Side-chain swaps in a nanobody against a Burkholderiaceae RRM protein

A tryptophan on a beta strand, surrounded by valines, a methionine and several charged residues, marks this site on an RRM domain-containing protein from Burkholderiaceae. All structures and binding effects described here come from computation rather than measurement.

Target sequence: MGDLWVGNVDESTTDEEIRDFLCKYGFPLSDSIKRVSGTGNRPAAVVSFDSVEPHVLRTFQPRIHNMFWKNHRLVVQVMPERHEL

Starting nanobody: EVQVVESGGGLVQPGGSLRLSCAASGFSFSTHIVFIAWYRQAPGNQHERVAIIYDDGSTNYRDSVKGRFTISRDNAKNTGYLQMNSLKSEDTAVYYCATYVEGPDGSGYLYVYWGQGTQVTVSS

Here is the predicted structure of the unmutated complex.
Amino acid sequence: MGDLWVGNVDESTTDEEIRDFLCKYGFPLSDSIKRVSGTGNRPAAVVSFDSVEPHVLRTFQPRIHNMFWKNHRLVVQVMPERHEL
Amino acid sequence: EVQVVESGGGLVQPGGSLRLSCAASGFSFSTHIVFIAWYRQAPGNQHERVAIIYDDGSTNYRDSVKGRFTISRDNAKNTGYLQMNSLKSEDTAVYYCATYVEGPDGSGYLYVYWGQGTQVTVSS
Repeated sequence: MGDLWVGNVDESTTDEEIRDFLCKYGFPLSDSIKRVSGTGNRPAAVVSFDSVEPHVLRTFQPRIHNMFWKNHRLVVQVMPERHEL
Repeated sequence: EVQVVESGGGLVQPGGSLRLSCAASGFSFSTHIVFIAWYRQAPGNQHERVAIIYDDGSTNYRDSVKGRFTISRDNAKNTGYLQMNSLKSEDTAVYYCATYVEGPDGSGYLYVYWGQGTQVTVSS
């Protein structure tokens, strides 16, 4: 089970648009999306994949991280992160 | 220095209860914890997410713990809790707390801080 943090996604962008975008770039079908409005930073979304391991998500993450999409540069992180920091 | 400390683990019989705590401290700036998650890992298994609680109070649970576990948070104390009821032998694992915070620079990056884990053992 793995989760994807997608930073810098406007509240006006729909869950369907996010899901379609991820599928376009090879991500498996997501199971749920939670919108995070933020409290001092830009809005984001958490995309959950119940049957997909984080290491699989890490193979796709570089395809879209820092991509300009819907007027923002995306910040994409796989969760859980490794404990190596 | 940021620290995340789990507590509340132990040995319990099947059907018993434990309450885990996850206290985060040492932030050097105004900090917003976006969510708190509990993960667990048994020997030979991958990490799995047990429960997550967001800053708006909404939650999500792994199906195998739904109805038995309850996640909560106290934002004033930067502390999360996991109430575990009706414990089963398959719940035996090291439980890790992860606190996810927005970075101070407004960049959109999420920072995560992990505790060292607390052992939960369910055996008769």

Residues are numbered sequentially along each chain, not by an antibody scheme. Each round swaps binder residues in the baseline, the best design so far.

1. Problem: Is V112S, in CDR3, likely to harm binding? Solution: No, it is predicted to help, and it enters the baseline. Valine only grazes target E81, whereas serine rests against target P80. Binder Y100 also reaches P80, and binder Y54 gains a hydrogen bond to target D3, though some other contacts lapse. The smaller residue may let the interface settle differently.

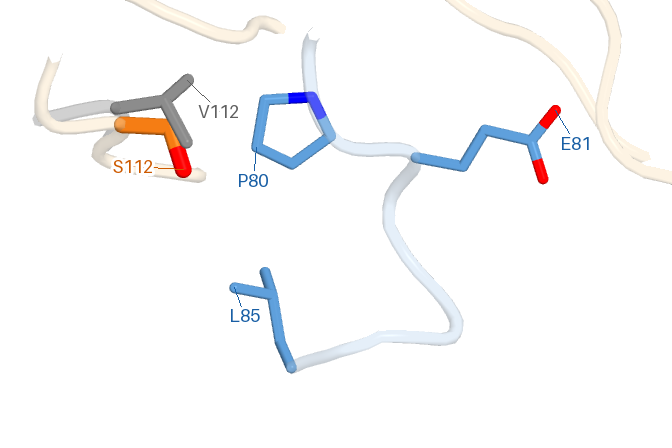
V112S is shown near target P80 and E81, with the old side chain gray, the new one orange and target residues blue. The close-ups each come from a single predicted structure, whose polar contacts are dashed; some don't hold up in repeat predictions, and the text doesn't count them.

2. Problem: True or false: with Y61W+E102A, the nanobody binds less well than the baseline. Solution: False; predicted binding improves, and both swaps are kept. In CDR2, either ring at 61 merely brushes target M1. In CDR3, alanine gives up glutamate's contact with target G38 and hydrogen bond to the T39 backbone, but stays against W5. A nonpolar neighbor may suit that tryptophan, although neither swap can be credited alone.

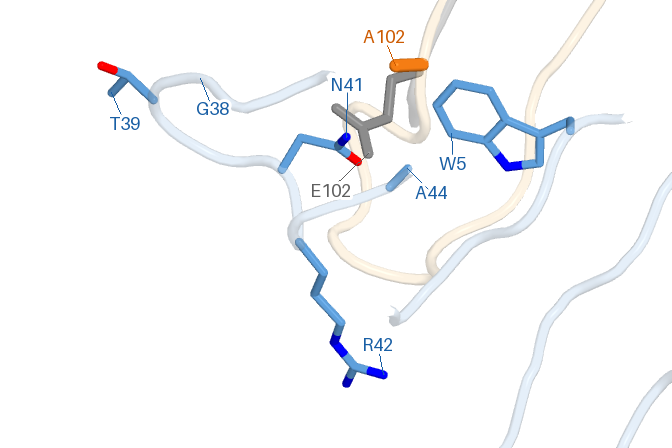
E102A is shown with target W5, G38 and T39.

3. Problem: Will S58Q let the binder engage the target more strongly? Solution: No, about as strongly in the model, so the baseline stands. This CDR2 serine skims target K34, and glutamine finds no lasting partner, so little seems to be at stake.

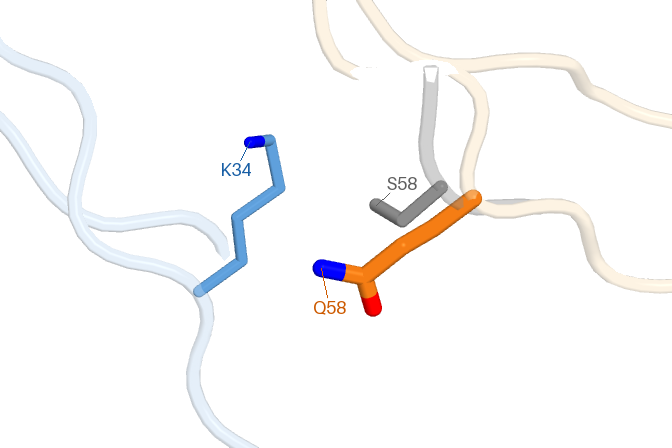
S58Q is shown with target K34.

4. Problem: Is G103D likely to harm binding? Solution: No, it is predicted to be neutral and is not kept. The CDR3 glycine has no stable contact, and aspartate meets target R42 only lightly, perhaps too lightly for their opposite charges to count.

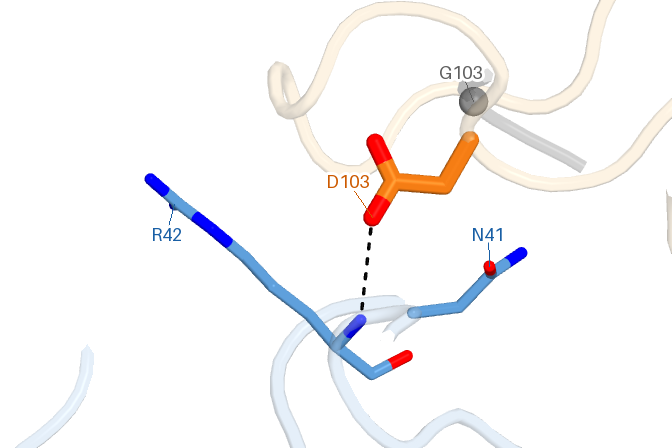
G103D appears with target N41 and R42.

5. Problem: True or false: G103V weakens binding. Solution: False; modelled binding is about level, and glycine stays. Valine's backbone hydrogen-bonds to target N41, while binder Y109 leaves target H65. Neither a charged nor a branched side chain shows an advantage here.

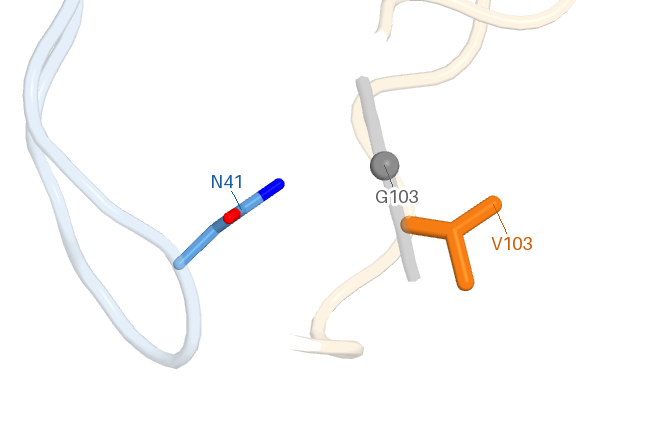
G103V appears with target N41.

6. Problem: Will L110K+S112D strengthen the binder's hold? Solution: No, the predicted hold is weaker, and the pair is dropped. In CDR3, leucine lies against target W5 and M79, with a backbone hydrogen bond to Q77; lysine keeps none of this. Aspartate at 112 trades contact with target P80 for a place near the like-charged E81, and the binder shifts position. Lost hydrophobic packing and repulsion could both contribute.

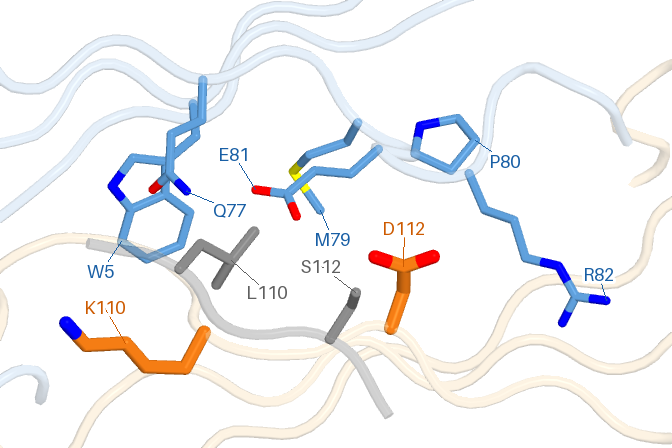
L110K+S112D is shown with target W5, Q77, M79, P80 and E81.

7. Problem: Is D56S, in CDR2, likely to be harmful? Solution: No, the computed effect is neutral, and the baseline is unchanged. Aspartate's salt bridge to target K34 disappears with nothing in its place. Ion pairs often add little when water competes for the charges, which may apply here.

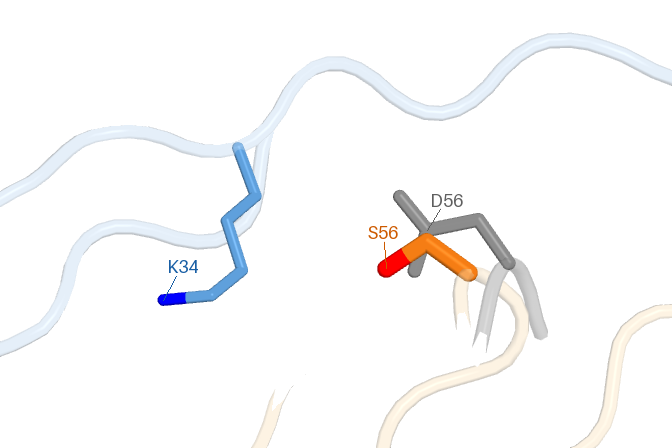
D56S is shown with target K34.

8. Problem: True or false: with S58E, binding falls below the baseline. Solution: False; it is predicted to be just as good, and serine stays. Glutamate turns a glancing contact with target K34 into a salt bridge, while binder Y54 loses its hydrogen bond to target D3. Adding a bridge to this lysine seems to matter as little as removing one.

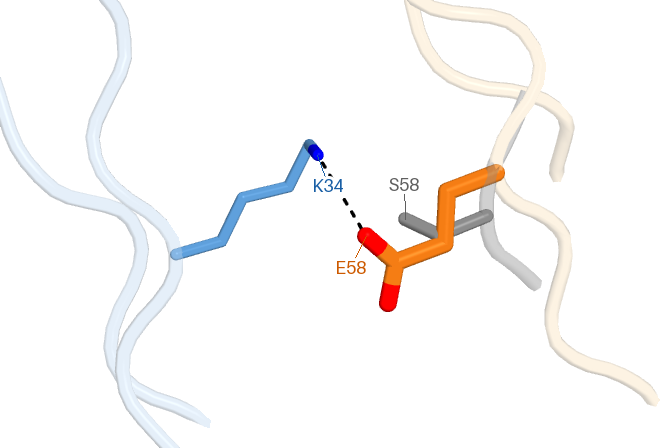
S58E appears with target K34.

9. Problem: Will Y54I let the binder engage more strongly? Solution: No, far less strongly by prediction, so tyrosine stays in CDR2. Isoleucine still leans on target K34 but cannot hydrogen-bond to D3. That bond also lapses in round 8 at no net cost, so the ring's shape and reach may matter more.

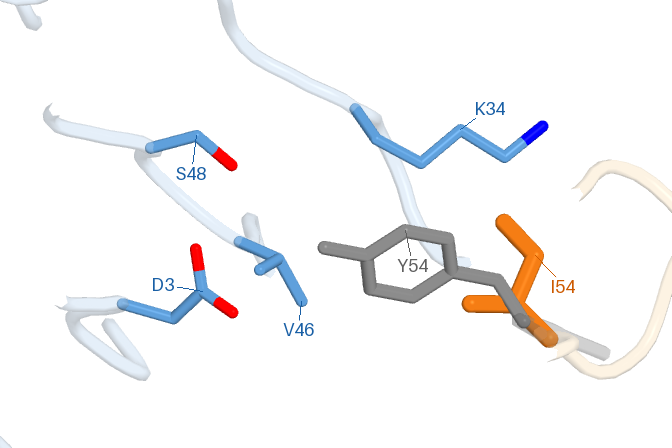
Y54I is shown with target D3, K34 and V46.

10. Problem: Is S112W likely to harm binding? Solution: No, it is expected to be neutral and is set aside. Tryptophan contacts target E81 instead of P80. Binder framework residues gain contacts with target P80 and L85, while CDR1 loses others with target V36 and M79, so the changes may cancel.

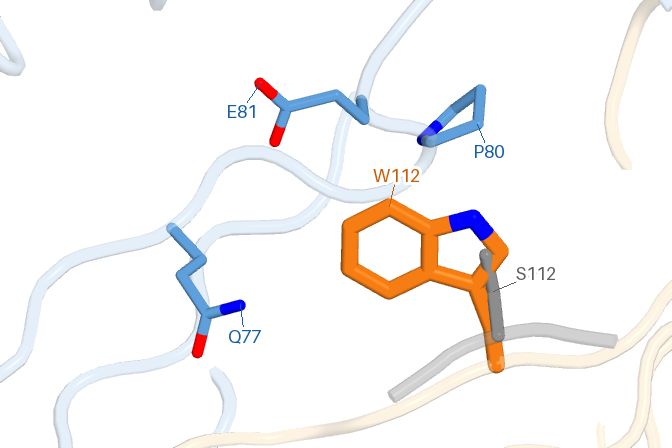
S112W appears with target P80 and E81.

11. Problem: True or false: with Y109I, the nanobody no longer binds as well. Solution: True, predicted binding is weaker, and tyrosine stays. This CDR3 ring covers target H65, V75 and Q77. Isoleucine instead meets target W5, M79 and P80, with a backbone hydrogen bond to Q77, as the binder repositions and CDR1 loses contacts with target V36 and V46. The new arrangement apparently fits less well.

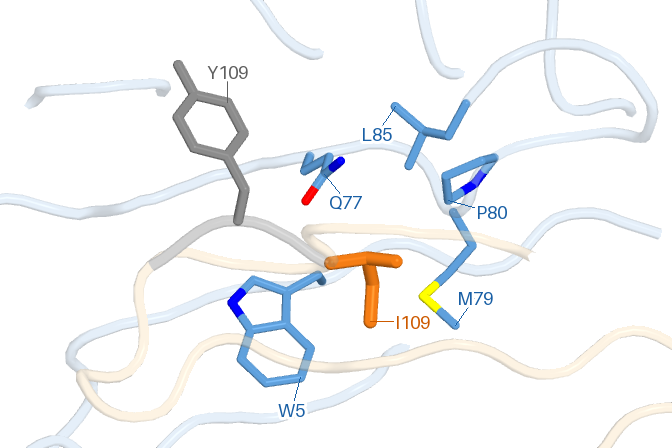
Y109I is shown with target W5, Q77, M79 and P80, the old binder overlaid on the new pose.

12. Problem: Will G103D+S112D tighten binding? Solution: No, it is modelled as about equal, and neither swap is kept. Binder D103 again grazes target R42, and D112 retains serine's contact with target P80. Since aspartate is tolerated at 112 here, L110K is the likelier cause of the loss in round 6.

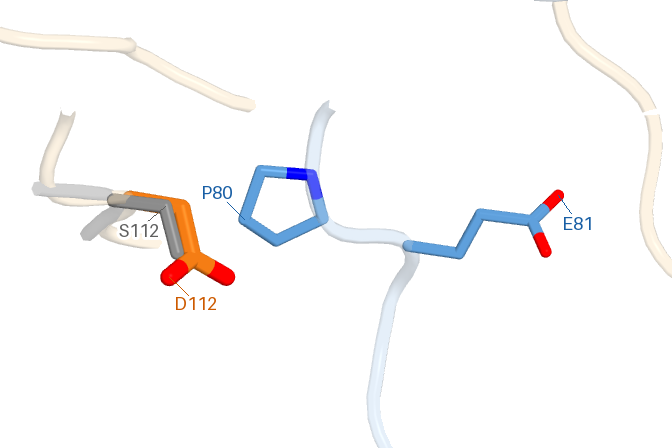
S112D is shown with target P80 and E81.

13. Problem: Is F35I, in CDR1, likely to be harmful? Solution: No, it is predicted to be beneficial and joins the baseline. Phenylalanine presses on target W5, V46 and M79, while isoleucine only brushes W5, V36 and V46. Binder Y39, H47 and Y54 gain contacts with target P80, L85 and V46 respectively, though the bond from Y54 to target D3 goes. Less bulk may let the surrounding surface seat better.

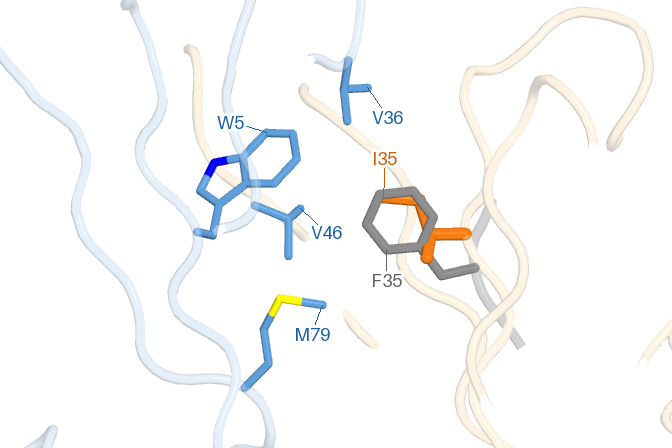
F35I appears with target W5, V36, V46 and M79.

14. Problem: True or false: Y109R loosens binding. Solution: False; computed binding holds about steady, and the baseline stands. Arginine keeps tyrosine's contact with target V75 but not H65. Its long side chain may supply a reach that the shorter, branched isoleucine lacks.

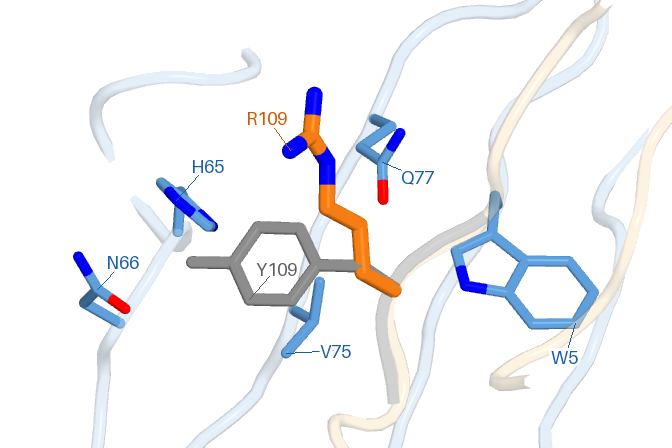
Y109R is shown with target H65 and V75.

15. Problem: Will L110G let the binder engage more strongly? Solution: No, predicted binding is far weaker, and leucine stays. Glycine preserves the backbone hydrogen bond to target Q77 but has no side chain to lay against W5 and M79. This points to hydrophobic packing as leucine's main contribution, though added loop flexibility may also hurt.

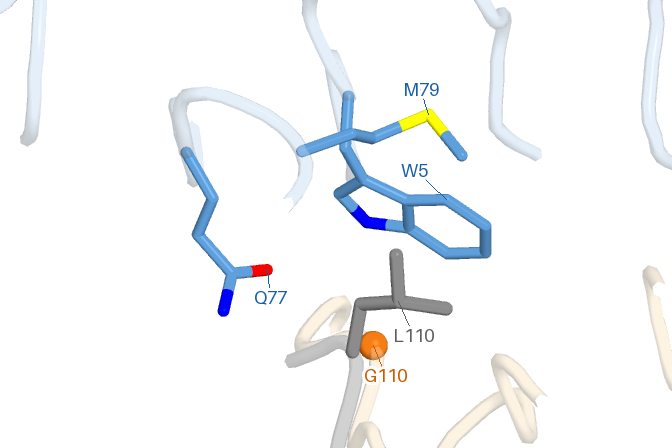
L110G appears with target W5, Q77 and M79.

16. Problem: Is Y100F, in CDR3, likely to harm binding? Solution: No, the prediction is neutral, and the swap is not kept. Both rings sit against target M79, suggesting that the hydroxyl is dispensable.

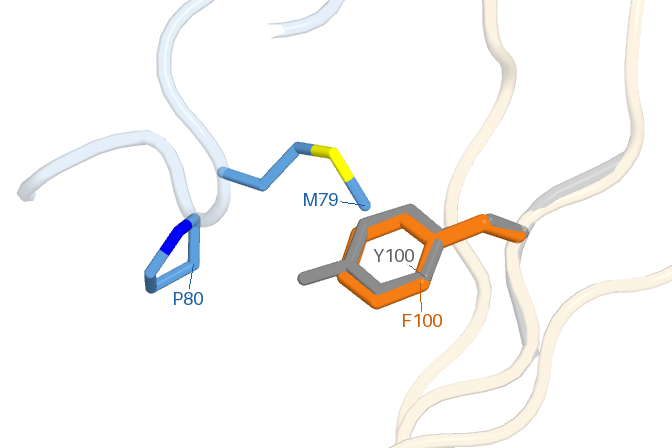
Y100F is shown with target M79 and P80.

17. Problem: True or false: with A102M, the nanobody binds less well. Solution: False; it is expected to bind just as well, and alanine stays. Methionine keeps the contact with target W5 and extends to N41. There seems to be room for a longer side chain, but no reward.

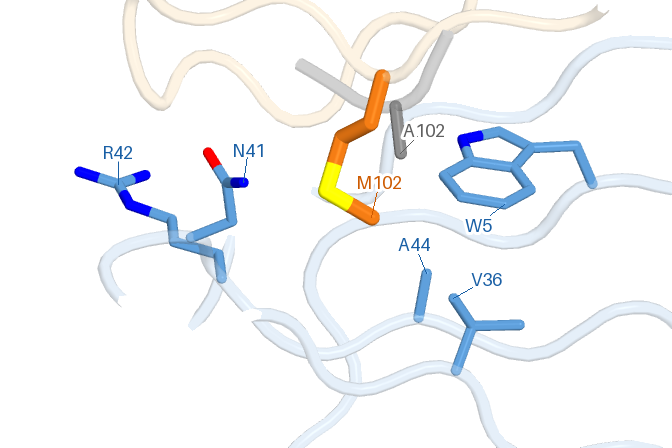
A102M appears with target W5 and N41.

18. Problem: Will N60T+W61Y, in CDR2, strengthen binding? Solution: No, modelled strength is similar, and the baseline holds. Threonine loses asparagine's hydrogen bond to target S32, and tyrosine loses tryptophan's faint contact with target M1. Restoring Y61 without evident cost hints that E102A drives the gain in round 2.

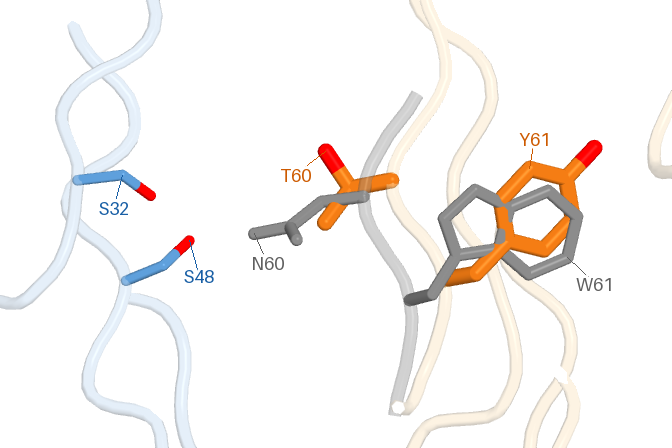
N60T+W61Y is shown with target S32 and S48.

19. Problem: Is S107I+L110D, in CDR3, likely to be harmful? Solution: Yes, it is predicted to harm binding and is dropped. Isoleucine firms up serine's light contacts with target N8 and V75 and adds a backbone hydrogen bond to W5. Aspartate, however, loses all of leucine's contacts, and binder G106 and G108 lose their backbone bonds to the target. Charge at 110 is the likelier culprit, though the swaps are not tested separately.

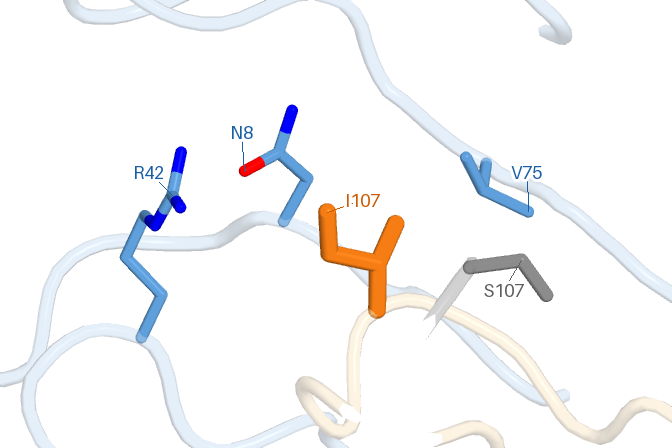
S107I is shown with target N8, R42 and V75, the old binder overlaid on the new pose.

The best design is V112S+Y61W+E102A+F35I. It is predicted to bind far better than the start, with a confidently modelled interface.

Final nanobody: EVQVVESGGGLVQPGGSLRLSCAASGFSFSTHIVIIAWYRQAPGNQHERVAIIYDDGSTNWRDSVKGRFTISRDNAKNTGYLQMNSLKSEDTAVYYCATYVAGPDGSGYLYSYWGQGTQVTVSS

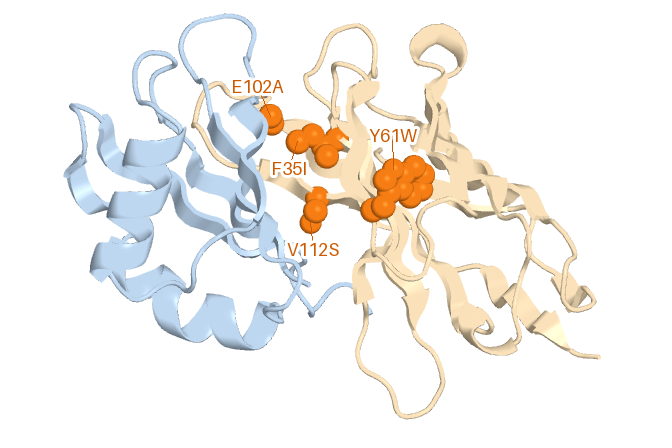
The whole final complex is shown with the target pale blue, the binder pale orange and the side chains that differ from the start as orange spheres.

The predictions favor, above all, a binder with leucine at 110, against target W5 and M79, and tyrosine at 54, against target K34 and V46. They also favor a far-reaching side chain at 109, tyrosine or arginine, on target V75. Around these anchors, they prefer isoleucine to phenylalanine at 35 and serine to valine at 112, and they accept alanine or methionine at 102 and either tyrosine or phenylalanine at 100. Salt bridges to target K34 make little computed difference. The choices to avoid are glycine or, probably, a charge at 110, and isoleucine at 54 or 109.